A phenylalanine on one of the target's helices sits at the heart of this binding site, with a second phenylalanine nearby and charged side chains around the rim. The target is methylated-DNA--protein-cysteine methyltransferase, a DNA repair protein from Actinomycetes, and the design is a 63-residue minibinder. Every structure and binding effect described here is a computational prediction, not a measurement.

Target sequence: MNVEPSSPEETSPQPDSSSSQPTFRHGVHTTPLGKIYLATNGSALTGAWFEAQTHFGSESELGERVTVSSEPVLQQAARELDEYFDGDRRVFDVPLAPSGTDFQLAVWNALKDIPFGFTTTYGEISKIVGPHAPAQAVGQAVGRNRCIIFLPCHRVVAADGKLSGYSAGLDRKRFLLDFEAPASDADEGTLF

Starting binder sequence: MSSSSRRNFERNKRIMRRLYRKLKREGKYSNREIVRILLKEFKKLPYNDPEMFLEIYKRVFYP

Predicted starting complex, target first:
Amino acid sequence: MNVEPSSPEETSPQPDSSSSQPTFRHGVHTTPLGKIYLATNGSALTGAWFEAQTHFGSESELGERVTVSSEPVLQQAARELDEYFDGDRRVFDVPLAPSGTDFQLAVWNALKDIPFGFTTTYGEISKIVGPHAPAQAVGQAVGRNRCIIFLPCHRVVAADGKLSGYSAGLDRKRFLLDFEAPASDADEGTLF
Amino acid sequence: MSSSSRRNFERNKRIMRRLYRKLKREGKYSNREIVRILLKEFKKLPYNDPEMFLEIYKRVFYP
């Protein structure tokens, strides 16, 4: 007797377990340096990425596309970015909740403490994060920053002062550092 | 890029370079202030997309 290989398939409505994650959504905001994708879980900013940067957010990190004005967190993040690029803001108040490994989170928390107009090195971050954290591993975690600009990874440079890398491109890193540079640099008497 | 995009780029670059050199000659602006003025004035130009700004900025500030 032959087996008839026909199976009417009915689509099951719900797979299990996928609903255990927060609902993510994202909007796009235009900055002077390009479009930034802003992601939220509804209560905090969970991601910020320049369009086409390396280590860009996954589909699950982005969630559904929405308008920035429809989400209070995205609206706050976008407003604070506008104020930053207008020169009116140096500290971000929007709550951040990036996801990552314990090591990544430790590195990203150290980034928060680098003030506007200052830089530090990968080696200094390594000391903060813990004994025996190699600067190379710190650099990898810095490059995987989920919240560009809000977590100021552009303020981390090599020990010799070289920019080294930036997931949004060295042109943006150079601009951001110039934009933030204090007036009291070695050129005070030269430029005036 | 198209010929009109090239003309827009070259025009905007000339405007930004002239502004940069003017601000440097006046000698009363920090680098941060110059960078902010360049950004603000670029936003007023026609054809002011951010990728063009970054390329112009690089060529003007780091020739």

The central residue is the target's Phe175, and its neighbour is Phe179. The binder covers them with its second and third helices, while its Lys43 and Lys58 form salt bridges with the target's Asp86 and Asp171. Each round makes one mutation in the parent, the best design so far.

## Round 1: Leu39 to Ser

Mutating the binder's Leu39 to Ser is predicted to diminish binding. In the parent, this second-helix leucine lies against the target's Pro32 and Phe175. With serine, the binder cannot be placed reliably, probably because a small polar group leaves those nonpolar rings poorly covered.

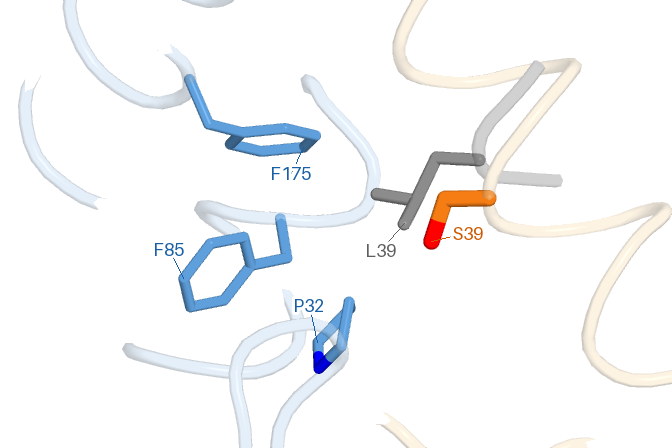
Leu39 to Ser near the target's Pro32, Phe85 and Phe175, with the old side chain gray, the new one orange and target residues blue. Each close-up shows one of several predicted models, with close polar atoms joined by dashes; a bond that most other predictions lack is treated as absent in the text.

## Round 2: Glu33 to Gln

Changing the binder's Glu33 to Gln leaves the ranking essentially unchanged. Although the position is on the second helix, neither side chain keeps in touch with the target, so the charge seems to matter little. Glutamate stays.

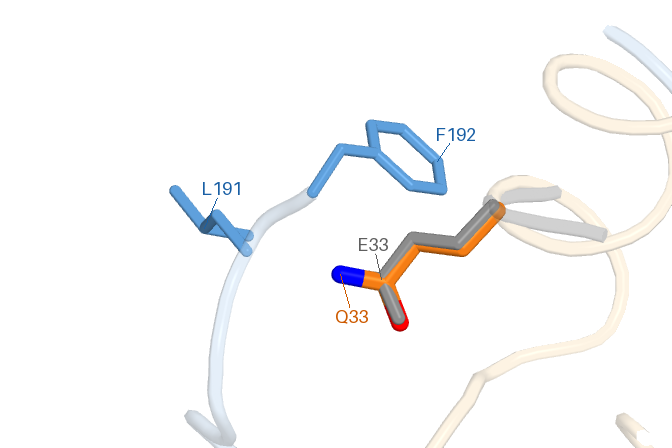
Glu33 to Gln, with the target's Leu191 and Phe192.

## Round 3: Arg32 to Met

Arg32 to Met makes the binder a far poorer predicted partner. The arginine, early in the second helix, rests against the target's Phe179, Glu180 and Ala181, close to the like charge of its Arg90. Methionine removes that apparent repulsion, yet the modelled complex becomes uncertain. The arginine's polar tip may contribute more than its charge costs.

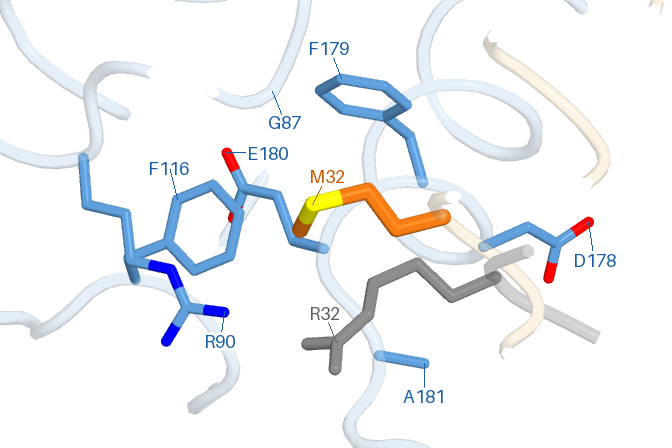
Arg32 to Met beside the target's Arg90, Phe179, Glu180 and Ala181.

## Round 4: Arg32 to Tyr

With the binder's Arg32 changed to Tyr, the design ranks worse. Tyrosine offers a flat surface and a hydroxyl, but no dependable arrangement replaces arginine's contacts with the target's Phe179 to Ala181. A rigid, neutral ring is apparently no substitute for a flexible, charged chain.

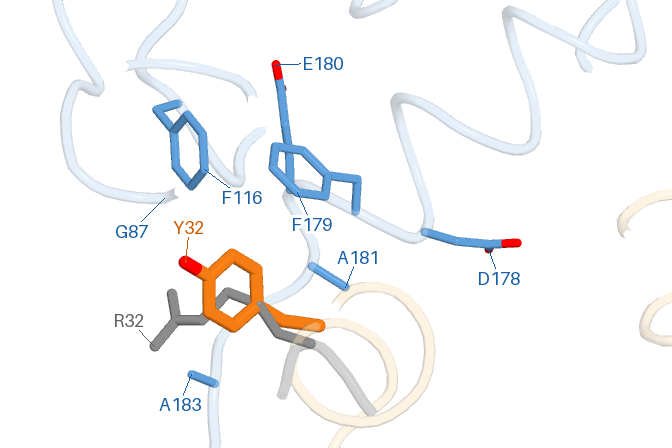
Arg32 to Tyr near the target's Phe179, Glu180 and Ala181.

## Round 5: Arg32 to Leu

The modelled interface deteriorates sharply when the binder's Arg32 becomes Leu. Its position on the target is again unresolved. Taken with methionine and tyrosine, this suggests that nonpolar contact with the target's Phe179 is not enough, and that arginine's reach, charge or hydrogen bonding is needed.

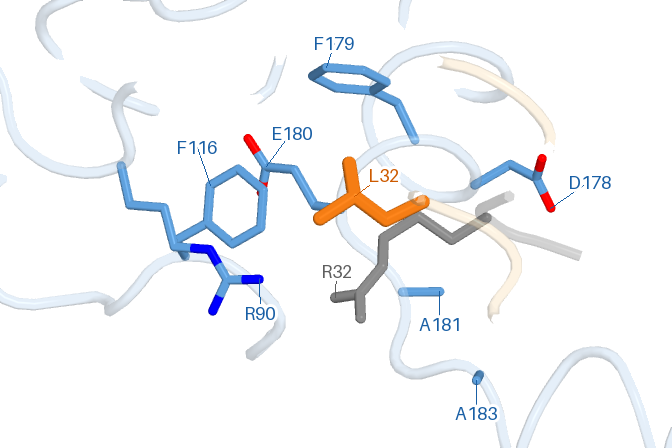
Arg32 to Leu among the target's Arg90, Phe179, Glu180 and Ala181.

## Round 6: Phe42 to Tyr

The binder's Phe42 to Tyr mutation scores about level with the parent. Neither ring engages the target from this second-helix position, and the added hydroxyl finds no partner there. The mutation is not kept.

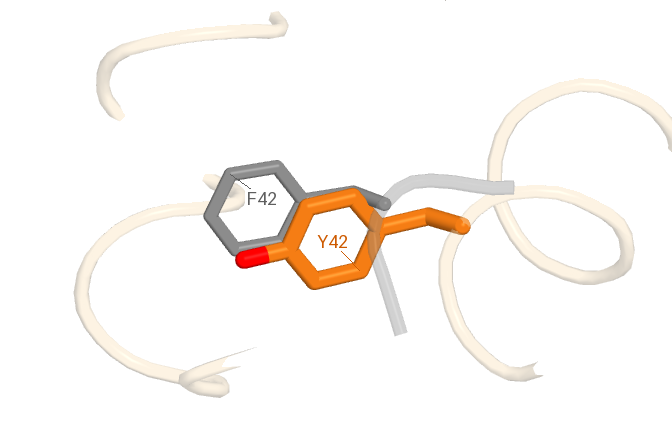
Phe42 to Tyr, with no target residue close enough to draw.

## Round 7: Leu39 to Phe

Replacing the binder's Leu39 with Phe is inferior by the score. An aromatic ring might seem suited to the target's Pro32 and Phe175, but leucine's fit gives way to an uncertain complex. The space may be too tight for a ring.

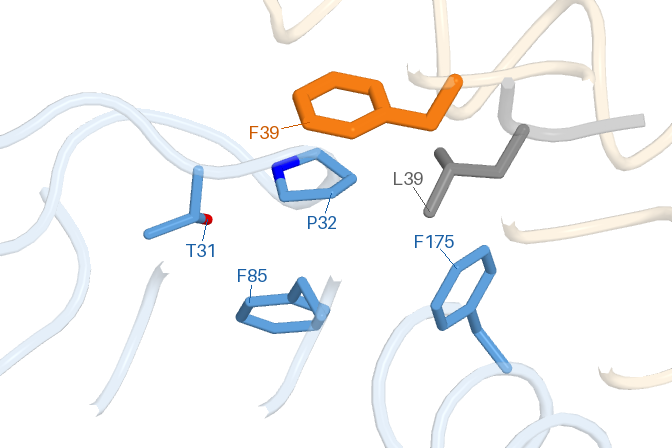
Leu39 to Phe beside the target's Thr31, Pro32, Phe85 and Phe175.

## Round 8: Leu39 to Tyr

Leu39 to Tyr also yields a poorer predicted binder. The model cannot settle how this variant meets the target. Tyrosine plausibly shares phenylalanine's problem of bulk, while bringing a hydroxyl to the nonpolar surface of the target's Pro32 and Phe175.

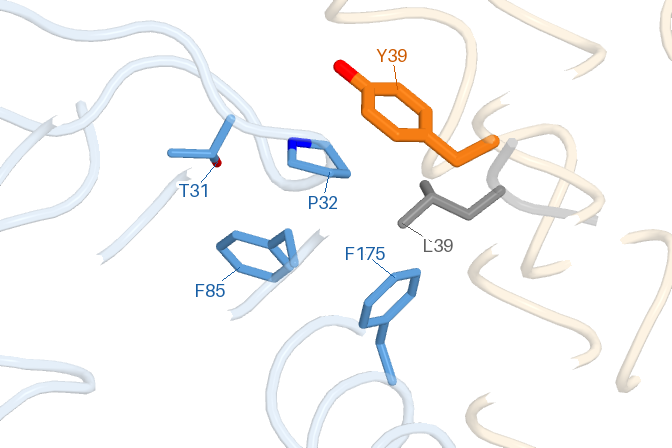
Leu39 to Tyr, with the target's Thr31, Pro32, Phe85 and Phe175.

## Round 9: Pro50 to Ile

The design ranks worse after the binder's Pro50 is mutated to Ile. Proline sits at the start of the third helix, against the target loop of Pro32, Leu33 and Gly34. Isoleucine gives no trustworthy placement. Proline's compact ring may fit the loop better, or its restricted backbone may help start the helix.

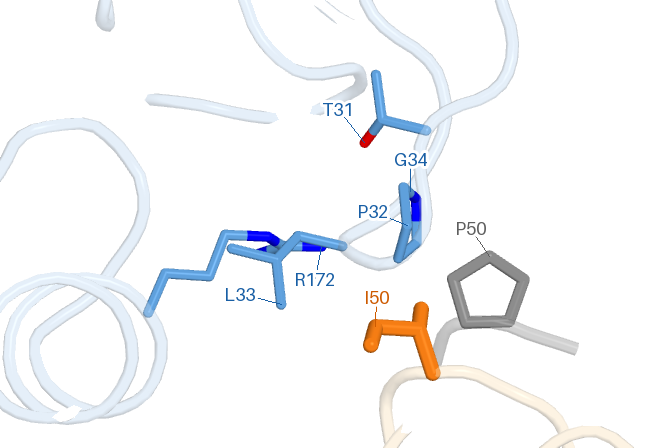
Pro50 to Ile next to the target's Pro32, Leu33 and Gly34.

## Round 10: Leu39 to Ile

Exchanging the binder's Leu39 for Ile is predicted to diminish binding. The isomer has the same volume but branches closer to the backbone, and the complex is no longer well defined. Since smaller, larger and equal-sized replacements all fall short, leucine's particular shape seems to matter against the target's Pro32 and Phe175.

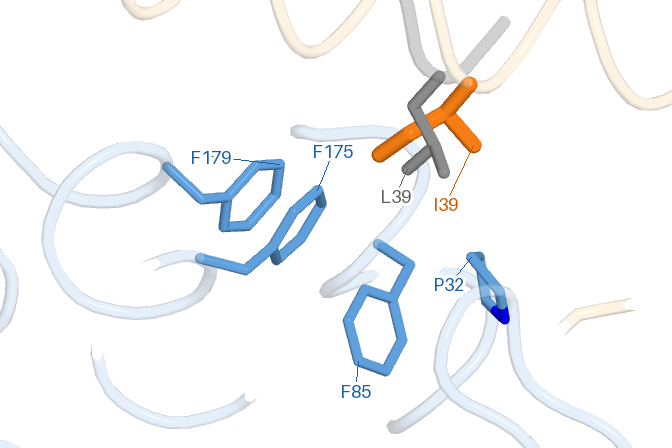
Leu39 to Ile near the target's Pro32, Phe85, Phe175 and Phe179.

## Round 11: Arg36 to Glu

With the binder's Arg36 mutated to Glu, the modelled interface deteriorates. This second-helix arginine leans on the target's Phe179 near its Arg90, so reversing the charge looks attractive. Yet no reliable complex emerges. A shorter side chain ending in a carboxylate may be a poor cover for the phenyl ring.

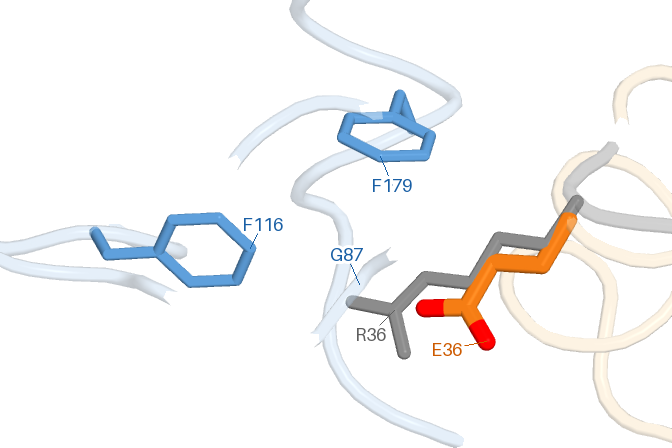
Arg36 to Glu, with the target's Gly87, Phe116 and Phe179.

## Round 12: Arg36 to Met

Arg36 to Met makes no appreciable difference to predicted binding. The binder's methionine keeps the contact with the target's Phe179, adds one with Gly87 and removes the like charge near Arg90. Elsewhere, the binder's Arg32 gains a hydrogen bond to the Phe179 backbone but leaves Glu180, and its Val35 leaves Asp178.

Position 36 thus appears to need a long chain with a nonpolar stretch more than a positive charge. The parent keeps arginine.

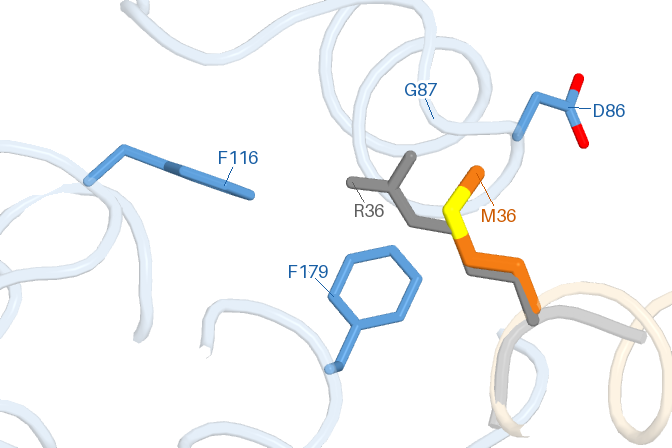
Arg36 to Met beside the target's Asp86, Gly87, Phe116 and Phe179.

## Round 13: Ser4 to Lys

Mutating the binder's Ser4 to Lys is superior by the score. Neither residue makes lasting contact with the target from this first-helix position, and the only interface change is that the binder's Arg32 moves off the target's Glu180. The contacts do not explain the gain. Lys4 is carried forward in the new parent.

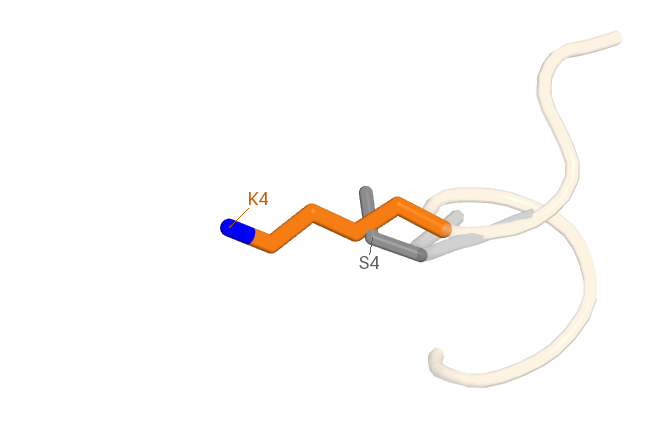
Ser4 to Lys, with no target residue within drawing range.

## Round 14: Glu51 to Asp

The ranking holds about steady when the binder's Glu51 becomes Asp. On the third helix, glutamate has no regular partner in the target, and aspartate only grazes its Arg172. The binder's Arg32 also gains a hydrogen bond to the backbone of the target's Ala181. Neither change brings a clear benefit, and the mutation is dropped.

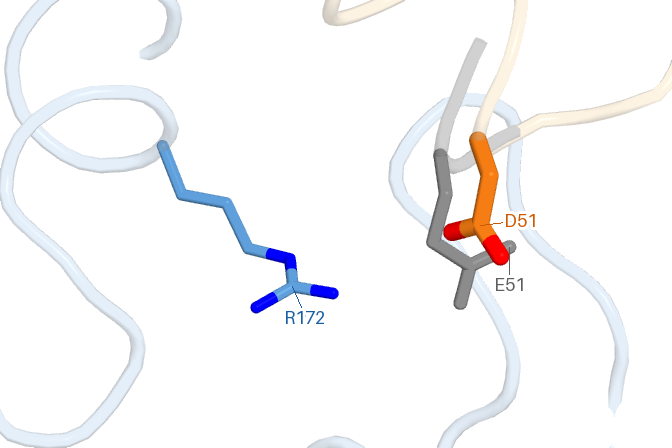
Glu51 to Asp near the target's Arg172.

## Round 15: Asn31 to Ile

Changing the binder's Asn31 to Ile is predicted to boost binding. Asparagine, at the start of the second helix, does not hold on to the target, whereas isoleucine nestles against its Asp178 and Ala181. Next door, the binder's Arg32 gains hydrogen bonds to the backbone of the target's Glu180 and Ala181, and comes to rest on Pro182.

The nonpolar side chain probably fills unused space at the rim and steadies the arginine. Ile31 joins Lys4 in the parent.

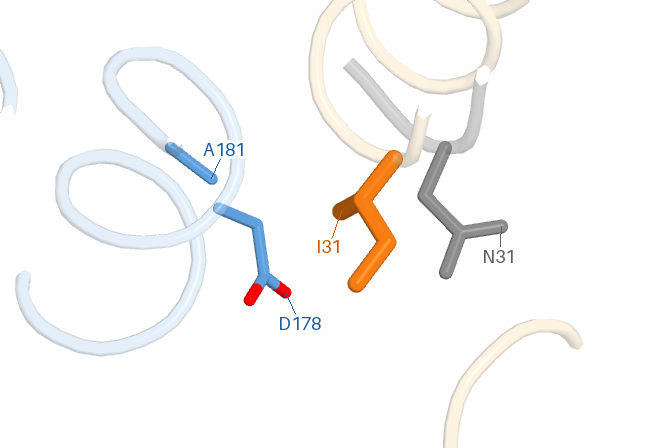
Asn31 to Ile beside the target's Asp178 and Ala181.

## Round 16: Val35 to Ala

Val35 to Ala gives a better predicted binder. In the second helix, valine touches the target's Phe175, Asp178 and Phe179, while alanine reaches only Asp178. The binder's Lys43, however, now meets the target's Pro32.

The smaller side chain may let the helix seat more comfortably, and alanine generally favors helices more than valine does. A residue with fewer contacts can therefore be the better choice. Ala35 is retained.

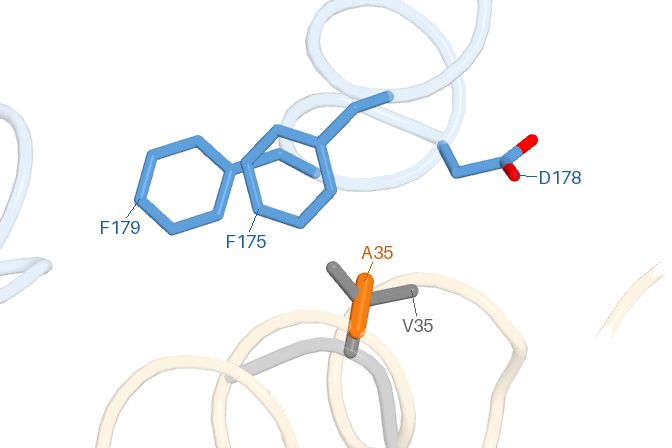
Val35 to Ala, with the target's Phe175, Asp178 and Phe179.

## Round 17: Asn12 to Asp

The binder ranks worse with Asn12 mutated to Asp. This first-helix position stays clear of the target in both forms, so the interface contacts offer no explanation. Aspartate is generally unfavorable in mid-helix, and the cost could lie in the binder's own fold. Asparagine remains.

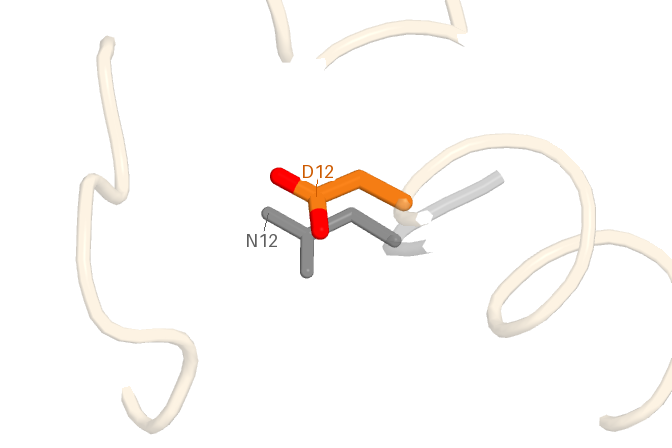
Asn12 to Asp, with no target residue near enough to show.

## Round 18: Lys24 to Glu

Predicted binding is about the same after the binder's Lys24 is changed to Glu. In the parent, this first-helix lysine lies against Phe192, the target's last residue, and glutamate gives up that contact. The peripheral interaction seems to contribute little, and the parent is unchanged.

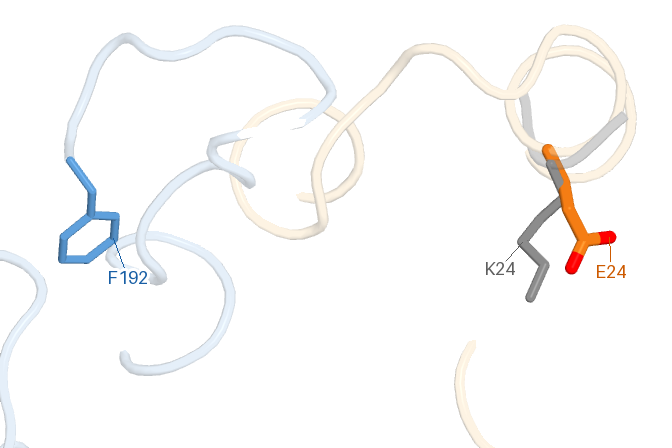
Lys24 to Glu near the target's Phe192.

## The resulting design

The best design comes from round 16 and carries Ser4 to Lys, Asn31 to Ile and Val35 to Ala. It ranks far better than the starting binder, and its interface is predicted with confidence.

Final binder sequence: MSSKSRRNFERNKRIMRRLYRKLKREGKYSIREIARILLKEFKKLPYNDPEMFLEIYKRVFYP

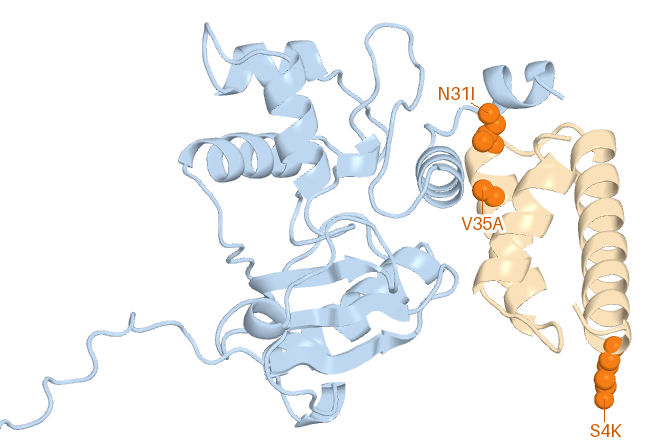
The whole final complex, with the target pale blue, the binder pale orange and the side chains that differ from the start as orange spheres.

The predictions favor a closely fitted nonpolar centre: leucine at binder position 39 against the target's Pro32 and Phe175, proline at 50 against the target's Pro32 to Gly34 loop, and a small alanine at 35. At the rim, they favor isoleucine at 31 beside arginine at 32, which hydrogen-bonds to the backbone of the target's Glu180 and Ala181. Position 36 accepts a long side chain, arginine or methionine, over the target's Phe179. Away from the interface, lysine is preferred to serine at 4.

Other binder residues support the modelled interface but are untested by mutation. Phe53 and Leu54 cover the target's Leu33, Tyr57 and Tyr62 hydrogen-bond to its Asp178, and Lys43 and Lys58 pair with its Asp86 and Asp171.

The predictions argue against resizing or reshaping the binder's Leu39, and against isoleucine at 50, glutamate at 36 and aspartate at 12. Most strongly, they argue against trading the binder's Arg32 for a nonpolar side chain, despite the like charge nearby on the target.